# Side-chain edits to a minibinder against a Streptomyces acyl carrier protein

A glutamate flanked by two leucines, a negative charge amid hydrophobic side chains, marks the helical site considered here. The target is an acyl carrier protein from Streptomyces, and the binder is a 70-residue minibinder.

Target sequence: MSEHSESYDTVVSVLVGKFQFVRDDLSPEVTVEEVGLDSLGRAEFALCLRQETGVAQDEDGLTGESTLADVARALAS

Starting binder: SLLRDIADVLREIGTPATIALAAELAADPEARAYDRAGDRRALVKHVVLSMVEAGIDYEARQRIRARFPP

In silico complex, binder last:
């Protein structure tokens, strides 16, 4: 559980800390849309991730169908 | 105007960051252009992303989104 685990922890930390989602409701398999992020919420999320990590998120890679694991993988790239 | 109404709500929230953002938006050429064009979706998006950049918390961002749905 190396790089992806650490990136996933960051994704969860942002969703809990900046969006007040409940940690227990989050898992690698849920999509950002299923979590409750609409297109504006996804834009906010991408910006929060950039602020947290310094890594610019590719807007094409952050769709409503992206899972939290997909988002974590993009951060590790 | 919509921009003025948004700025009023930011001042009602009343944190240093939301008060500062209200003043910045009043002079922001991009926000003013969206307001003049009647482009509600673009204006609200611009405001919410500016709130993220200013470090403004989720509850305040939710109040703006609920009061001014895009």
């Amino acid at each position: 559980m190396s790089e992806h685990s650490e990136s996933y922890d960051t994704v969860v930390s942002v969703l809990v800390g900046k969006f007040q989602f409940v940690r227990d409701d989050l898992s690698p398999e849920v999509t950002v849309e299923e979590v409750g992020l609409d297109s504006l919420g996804r834009a906010e999320f991408a910006l929060c991730l950039r602020q947290e990590t310094g890594v610019a998120q590719d807007e094409d890679g952050l769709t409503g169908e992206s899972t939290l694991a997909d988002v974590a993988r993009a951060l590790a790239s | 105007s919509l921009l003025r109404d948004i700025a009023d709500v930011l001042r009602e929230i009343g944190t240093p960051a939301t008060i500062a953002l209200a003043a910045e938006l009043a002079a922001d050429p991009e926000a003013r252009a969206y307001d003049r064009a009647g482009d509600r979706r673009a204006l609200v998006k611009h405001v919410v992303l500016s709130m993220v950049e200013a470090g403004i918390d989720y509850e305040a961002r939710q109040r703006i989104r609920a009061r001014f749905p895009p």

Every structure and every effect on binding described here is predicted by computation, not measured.

Initially, binder helix 4 lies against that glutamate, target E44, and the leucines L40 and L47. Helix 5 brings arginines to E44 and a tyrosine to target K18, F19 and Q20. Each candidate is made by editing the template, meaning the best binder so far.

## Candidate 1

V52->K + R61->Y alters both interface helices. V52 in helix 4 touches target E44 and L47 and has a backbone hydrogen bond to Q51, while R61 in helix 5 pairs with E44 and hydrogen-bonds to the K18 backbone.

The candidate underperforms in silico. It adopts a different pose, with K52 at target A46 and the Q57 backbone, and Y61 touching L47 and hydrogen-bonding to E44. Losing a salt bridge while adding charge at a hydrophobic contact may drive the shift.

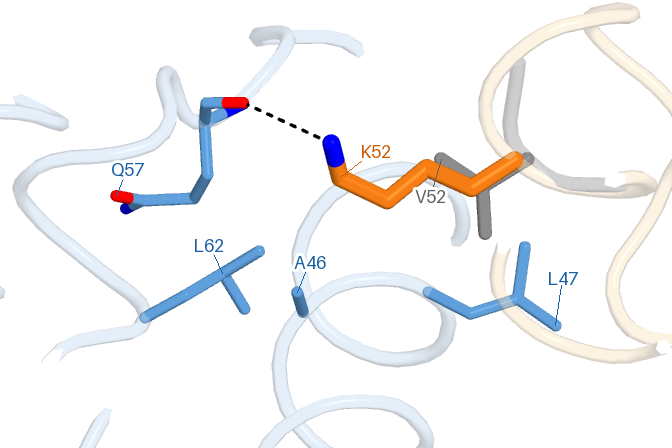
V52->K near target A46, L47, Q57 and L62, with the old binder laid onto the new pose (old side chain gray, new orange, target residues blue). Each close-up shows one of several predicted models, with close polar atoms joined by dashes; a bond that most other predictions lack is treated as absent in the text.

## Candidate 2

A60->S + R65->K edits helix 5. A60 has no lasting target contact, whereas R65 rests on target L40 and forms salt bridges with D38 and E44.

This design outperforms the start in silico and becomes the template. K65 keeps L40 and E44 but gives up D38, and S60 makes no persistent contact. Lysine may fit this spot more comfortably, but the contacts do not explain the gain, and neither edit can be credited alone.

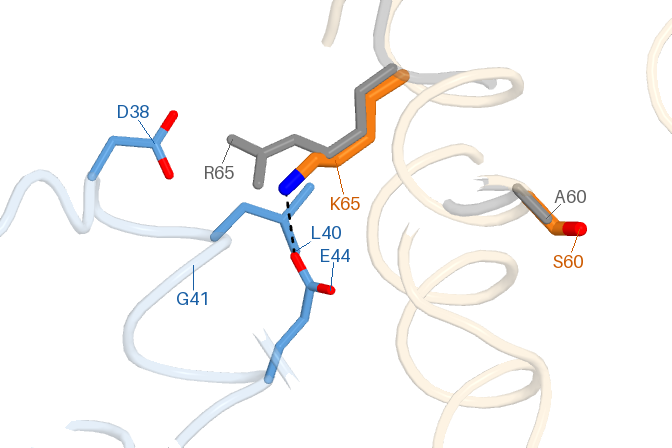
A60->S + R65->K, with target D38, L40, G41 and E44.

## Candidate 3

L49->K + R61->H replaces the helix 4 leucine covering target A43, E44 and L47, and the arginine linking E44 to the K18 backbone.

A much weaker binder is expected, and no reliable pose emerges. Lysine probably suits the largely nonpolar patch poorly, while histidine, shorter and mostly neutral, is unlikely to reproduce the salt bridge.

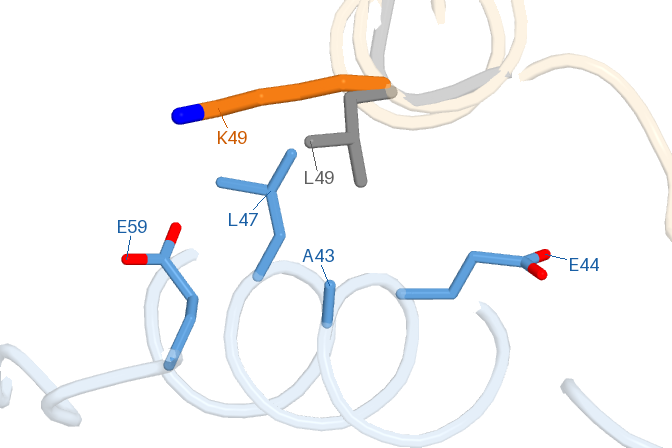
L49->K laid onto the template's pose, with target A43, E44, L47 and E59.

## Candidate 4

V48->M + V52->Y enlarges two helix 4 valines. V48 sits against target L40 and E44, and V52 meets E44, L47 and Q51.

In silico, the pair underperforms by a wide margin. Its placement on the target is uncertain, but larger side chains could plausibly hold the two helices apart.

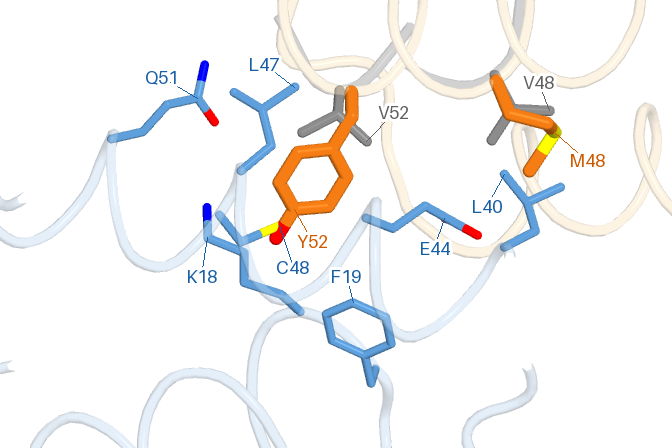
V48->M + V52->Y laid onto the template's pose, with target residues including L40, E44, L47 and Q51.

## Candidate 5

K45->R + L49->R puts two arginines on helix 4, where K45 touches target L40 and L49 covers A43, E44 and L47.

The result is expected to be a weaker binder. Both arginines form salt bridges with target E59, R45 retains L40, and binder V52 gains target C48. However, R49 keeps only L47 of the leucine's partners, suggesting that the new charge pairs do not repay the lost packing.

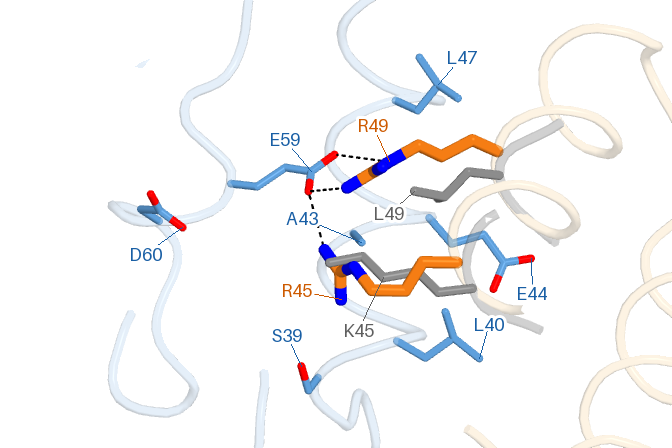
K45->R + L49->R, with target residues including L40, A43, L47 and E59.

## Candidate 6

K45->I + K65->N removes two lysines that lean on target L40, of which K65 also pairs with E44.

The candidate underperforms severely in silico and cannot be placed with confidence. Asparagine lacks the charge for a salt bridge, and branched isoleucine may fit against L40 less readily than a flexible lysine.

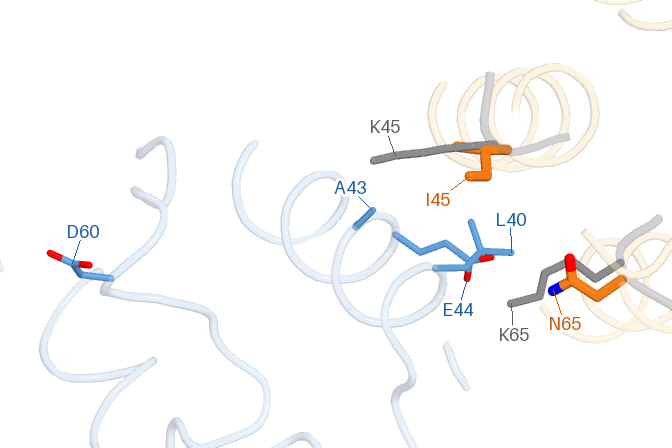
K45->I + K65->N beside target L40, A43, E44 and D60.

## Candidate 7

A7->I + A26->E changes alanines in helices 1 and 2, neither in regular contact with the target.

This design is expected to be a stronger binder, and both edits join S60 and K65 in the template. The new residues also stay off the interface, so contacts offer no explanation. An effect on the binder's own fold is possible.

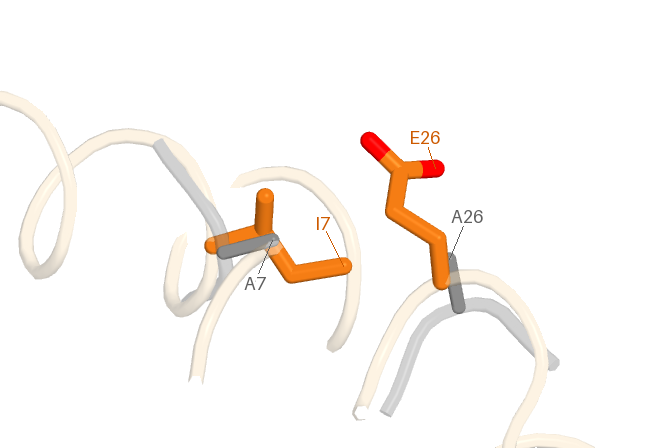
A7->I + A26->E, with no target residue near enough to draw.

## Candidate 8

S50->L + E53->L makes helix 4 more hydrophobic. S50 has no stable target partner, and E53 lies against target L47.

Performance in silico is about level, so the template stays. L53 still touches L47 and makes a backbone hydrogen bond to target Q51, binder V52 gains target C48, and L50 remains unengaged. The charge at position 53 appears dispensable.

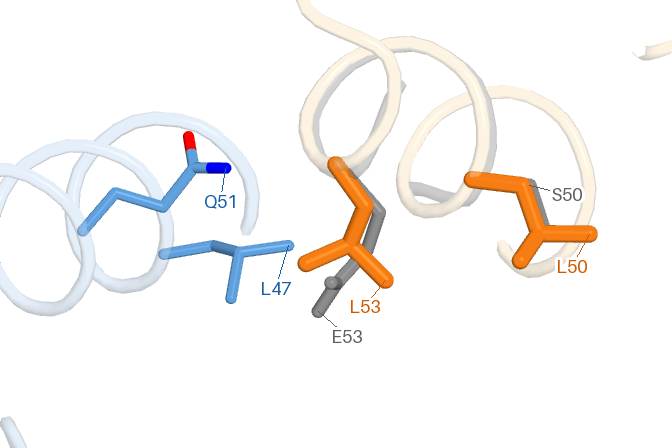
S50->L + E53->L, with target L47 and Q51.

## Candidate 9

Y58->V + K65->R shrinks the helix 5 tyrosine lying across target K18, F19 and Q20, and restores arginine where K65 meets L40 and E44.

Far weaker binding is expected. Yet V58 touches the same residues, and R65 regains target D38. Valine probably covers this patch less fully than an aromatic ring, though reversing an edit from candidate 2 may also contribute.

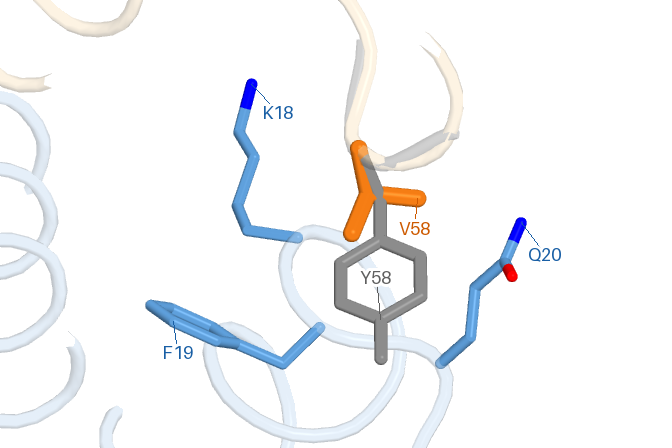
Y58->V against target K18, F19 and Q20.

## Candidate 10

V52->I + K65->T changes two neighbors of target E44. In the template, V52 also touches target L47, and K65 touches L40.

The design falls far below the template in silico, with no dependable pose. Threonine cannot supply the salt bridge, and even isoleucine's extra carbon may crowd position 52. The two effects cannot be separated here.

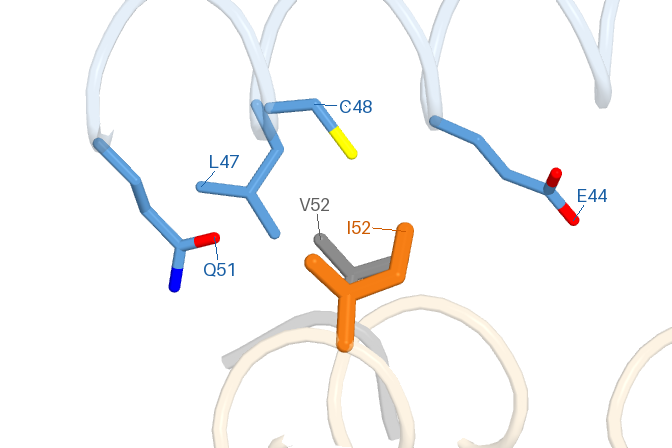
V52->I among target E44, L47, C48 and Q51.

## Candidate 11

V52->D + E53->N places short polar residues at two positions that contact target L47. V52 also lies against target E44.

This candidate is expected to be a far weaker binder, and its pose is unresolved. Aspartate would replace a nonpolar contact with a negative charge beside E44, a likely source of repulsion.

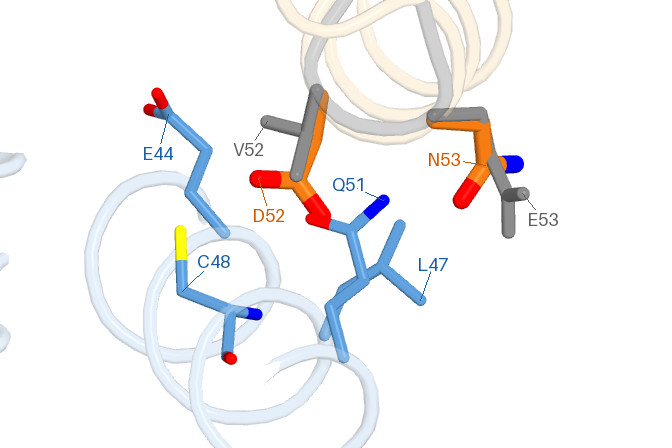
V52->D + E53->N laid onto the template's pose, with target E44, L47, C48 and Q51.

## Candidate 12

E53->Q + R61->I neutralizes the glutamate next to target L47 and the arginine that engages E44 and the K18 backbone.

It underperforms heavily in silico, leaving no trustworthy placement. Since position 53 loses its charge harmlessly in candidate 8, suspicion falls on I61, whose side chain can make neither of the arginine's polar interactions.

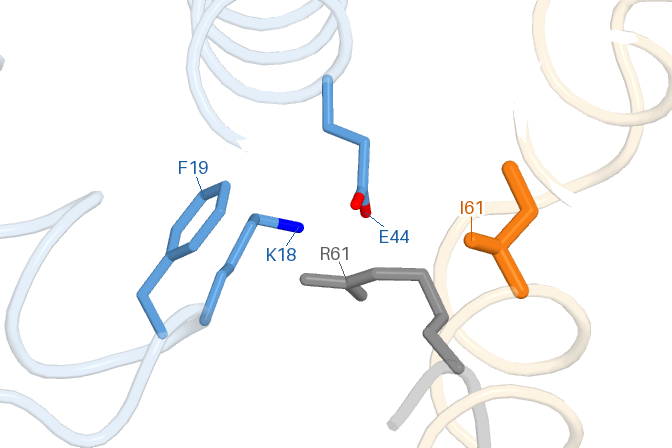
R61->I near target K18, F19 and E44.

## Candidate 13

Y58->L + K65->Y replaces the ring on target K18, F19 and Q20, together with the lysine at L40 and E44.

Binding is expected to be much weaker, and the complex has no well-defined arrangement. Helix 5 plausibly suffers both from a smaller packing surface and from one less positive charge facing E44.

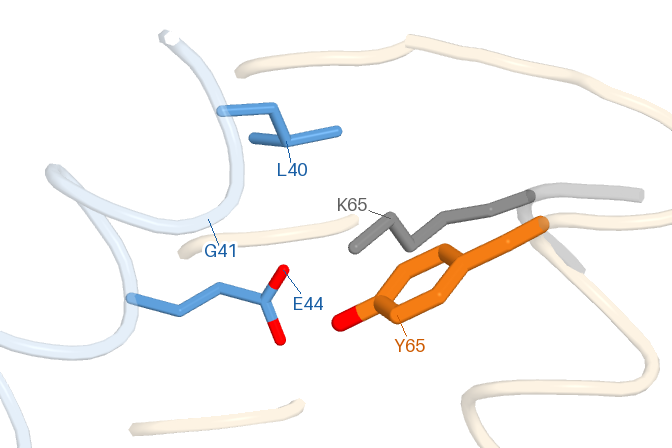
K65->Y laid onto the template's pose, with target L40, G41 and E44.

## Candidate 14

Y58->L + R61->K again removes the tyrosine from target K18, F19 and Q20, now while shortening the residue that spans E44 and the K18 backbone.

The combination underperforms in silico. L58 retains F19 and Q20, and K61 keeps the E44 salt bridge, but neither reaches K18. That loss may explain the decline, while the preserved charge may make it milder than in candidates 12 and 13.

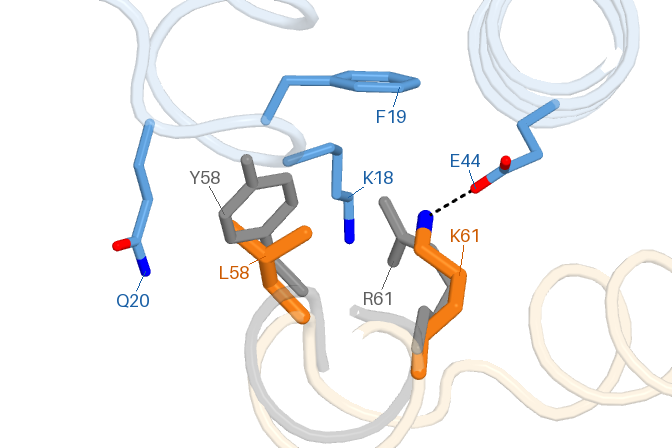
Y58->L + R61->K, with target K18, F19, Q20 and E44.

## Candidate 15

R40->K + L49->R edits helix 4. Binder R40 has no consistent contact, while L49 sits over target A43, E44 and L47.

The candidate underperforms sharply in silico. R49 again keeps L47 and trades A43 and E44 for a salt bridge to target E59, and K40 stays unengaged. Binder V52 and P70 gain target C48 and L40, respectively. Lost leucine packing is a likely cost, although the contacts do not clearly explain why the drop exceeds that of candidate 5.

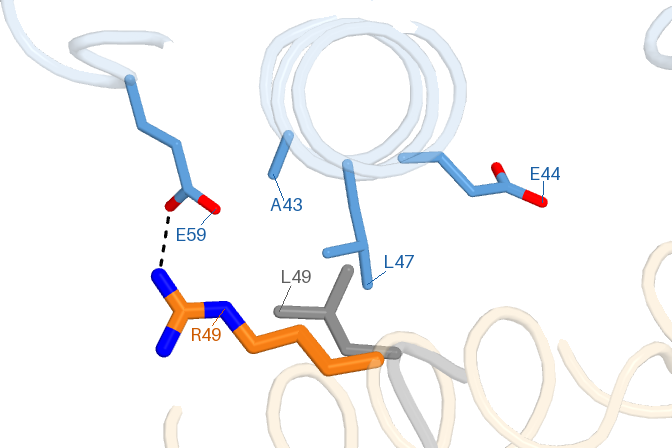
L49->R beside target A43, E44, L47 and E59.

## Candidate 16

L49->E + K65->R substitutes an acid for the leucine on target A43, E44 and L47, and arginine for the lysine on L40 and E44.

The expected result is a much weaker binder. E49 holds only L47 and sits close to the like charge of target E59. R65 adds target D38 and binder P70 meets target L40, apparently too little to offset reduced packing and repulsion.

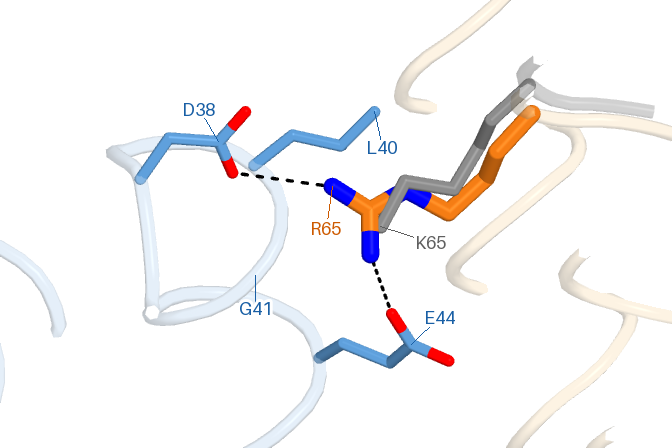
K65->R, with target D38, L40, G41 and E44.

## Candidate 17

L49->V + E53->I puts beta-branched residues at two positions touching target L47. L49 also reaches target A43 and E44.

In silico, this design greatly underperforms. V49 contacts only L47, while I53 leaves L47 and makes a backbone hydrogen bond to target Q51. Hydrophobicity without leucine's reach seems insufficient at position 49, and beta branching may also destabilize the helix.

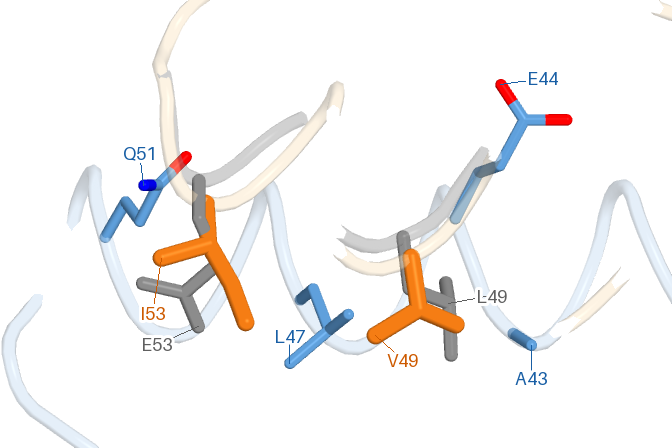
L49->V + E53->I near target A43, E44, L47 and Q51.

## Candidate 18

V48->A + P70->S trims the valine against target L40 and E44 and replaces the terminal loop proline, which only grazes L40.

Expected binding is essentially unchanged, and the edits are not carried forward. A48 keeps both partners, S70 still just brushes L40, and binder K65 adds packing against target E44. Position 48 appears to tolerate a smaller nonpolar residue.

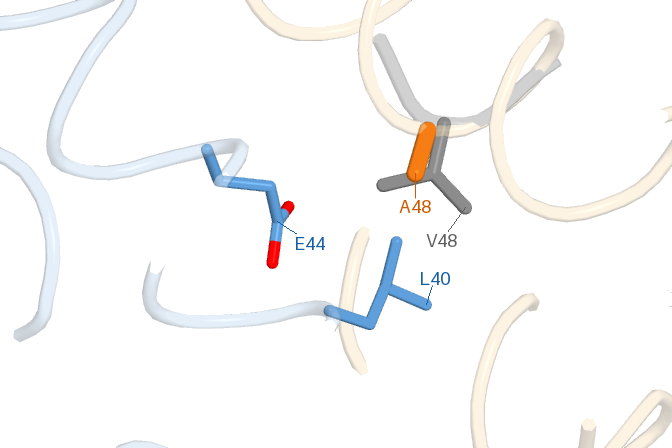
V48->A against target L40 and E44.

## Candidate 19

V48->N + Y58->N introduces amides at two packing positions. V48 faces target L40 and E44, and Y58 faces K18, F19 and Q20.

The template outperforms this candidate by far in silico, and no convincing pose is found. Asparagine is costly to bury without hydrogen-bond partners and is a poor helix former, either of which could matter here.

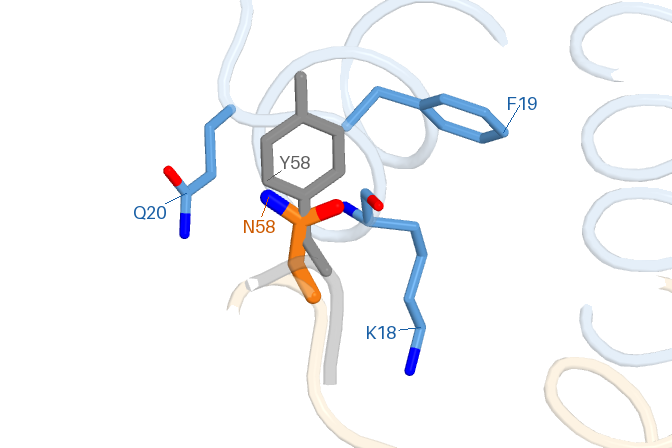
Y58->N laid onto the template's pose, with target K18, F19 and Q20.

## The final design and what the target favors

The best design is candidate 7, carrying A7->I + A26->E + A60->S + R65->K. It is expected to be a far stronger binder than the start, and its interface is modelled with confidence.

Final binder: SLLRDIIDVLREIGTPATIALAAELEADPEARAYDRAGDRRALVKHVVLSMVEAGIDYESRQRIKARFPP

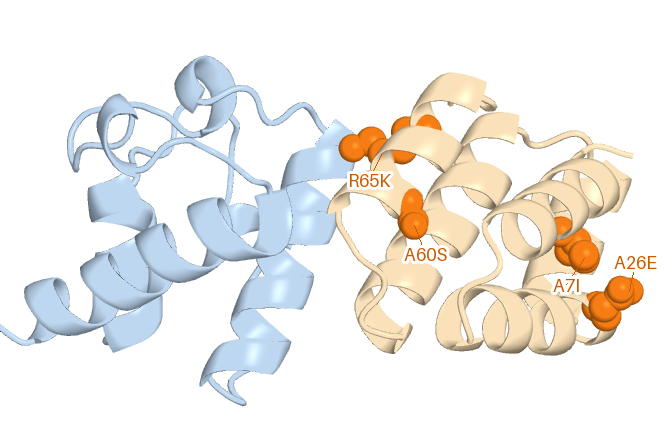
The whole final complex, with the target pale blue, the binder pale orange and the side chains that differ from the start as orange spheres.

Because the edits come in pairs, preferences at single positions are inferences. On binder helix 4, the predictions favor well-fitted nonpolar packing across target L40, A43, E44 and L47. This means leucine at position 49, valine at 52 and a small residue, valine or alanine, at 48. Binder K45 adds contact with target L40, while position 53 accepts glutamate or leucine against L47.

On helix 5, they favor a broad aromatic side chain, Y58, over target K18, F19 and Q20, and two positive charges directed at E44. Arginine at 61 also reaches the K18 backbone, and the best designs have lysine at 65.

The predictions disfavor charged or shorter residues at 49, added bulk or polarity at 48 and 52, removal of the ring at 58, and neutral residues at 61 or 65. Extra salt bridges to target D38 or E59 accompany no improvement, so the predicted priority is to preserve the charge pairing at E44 and the close packing around it.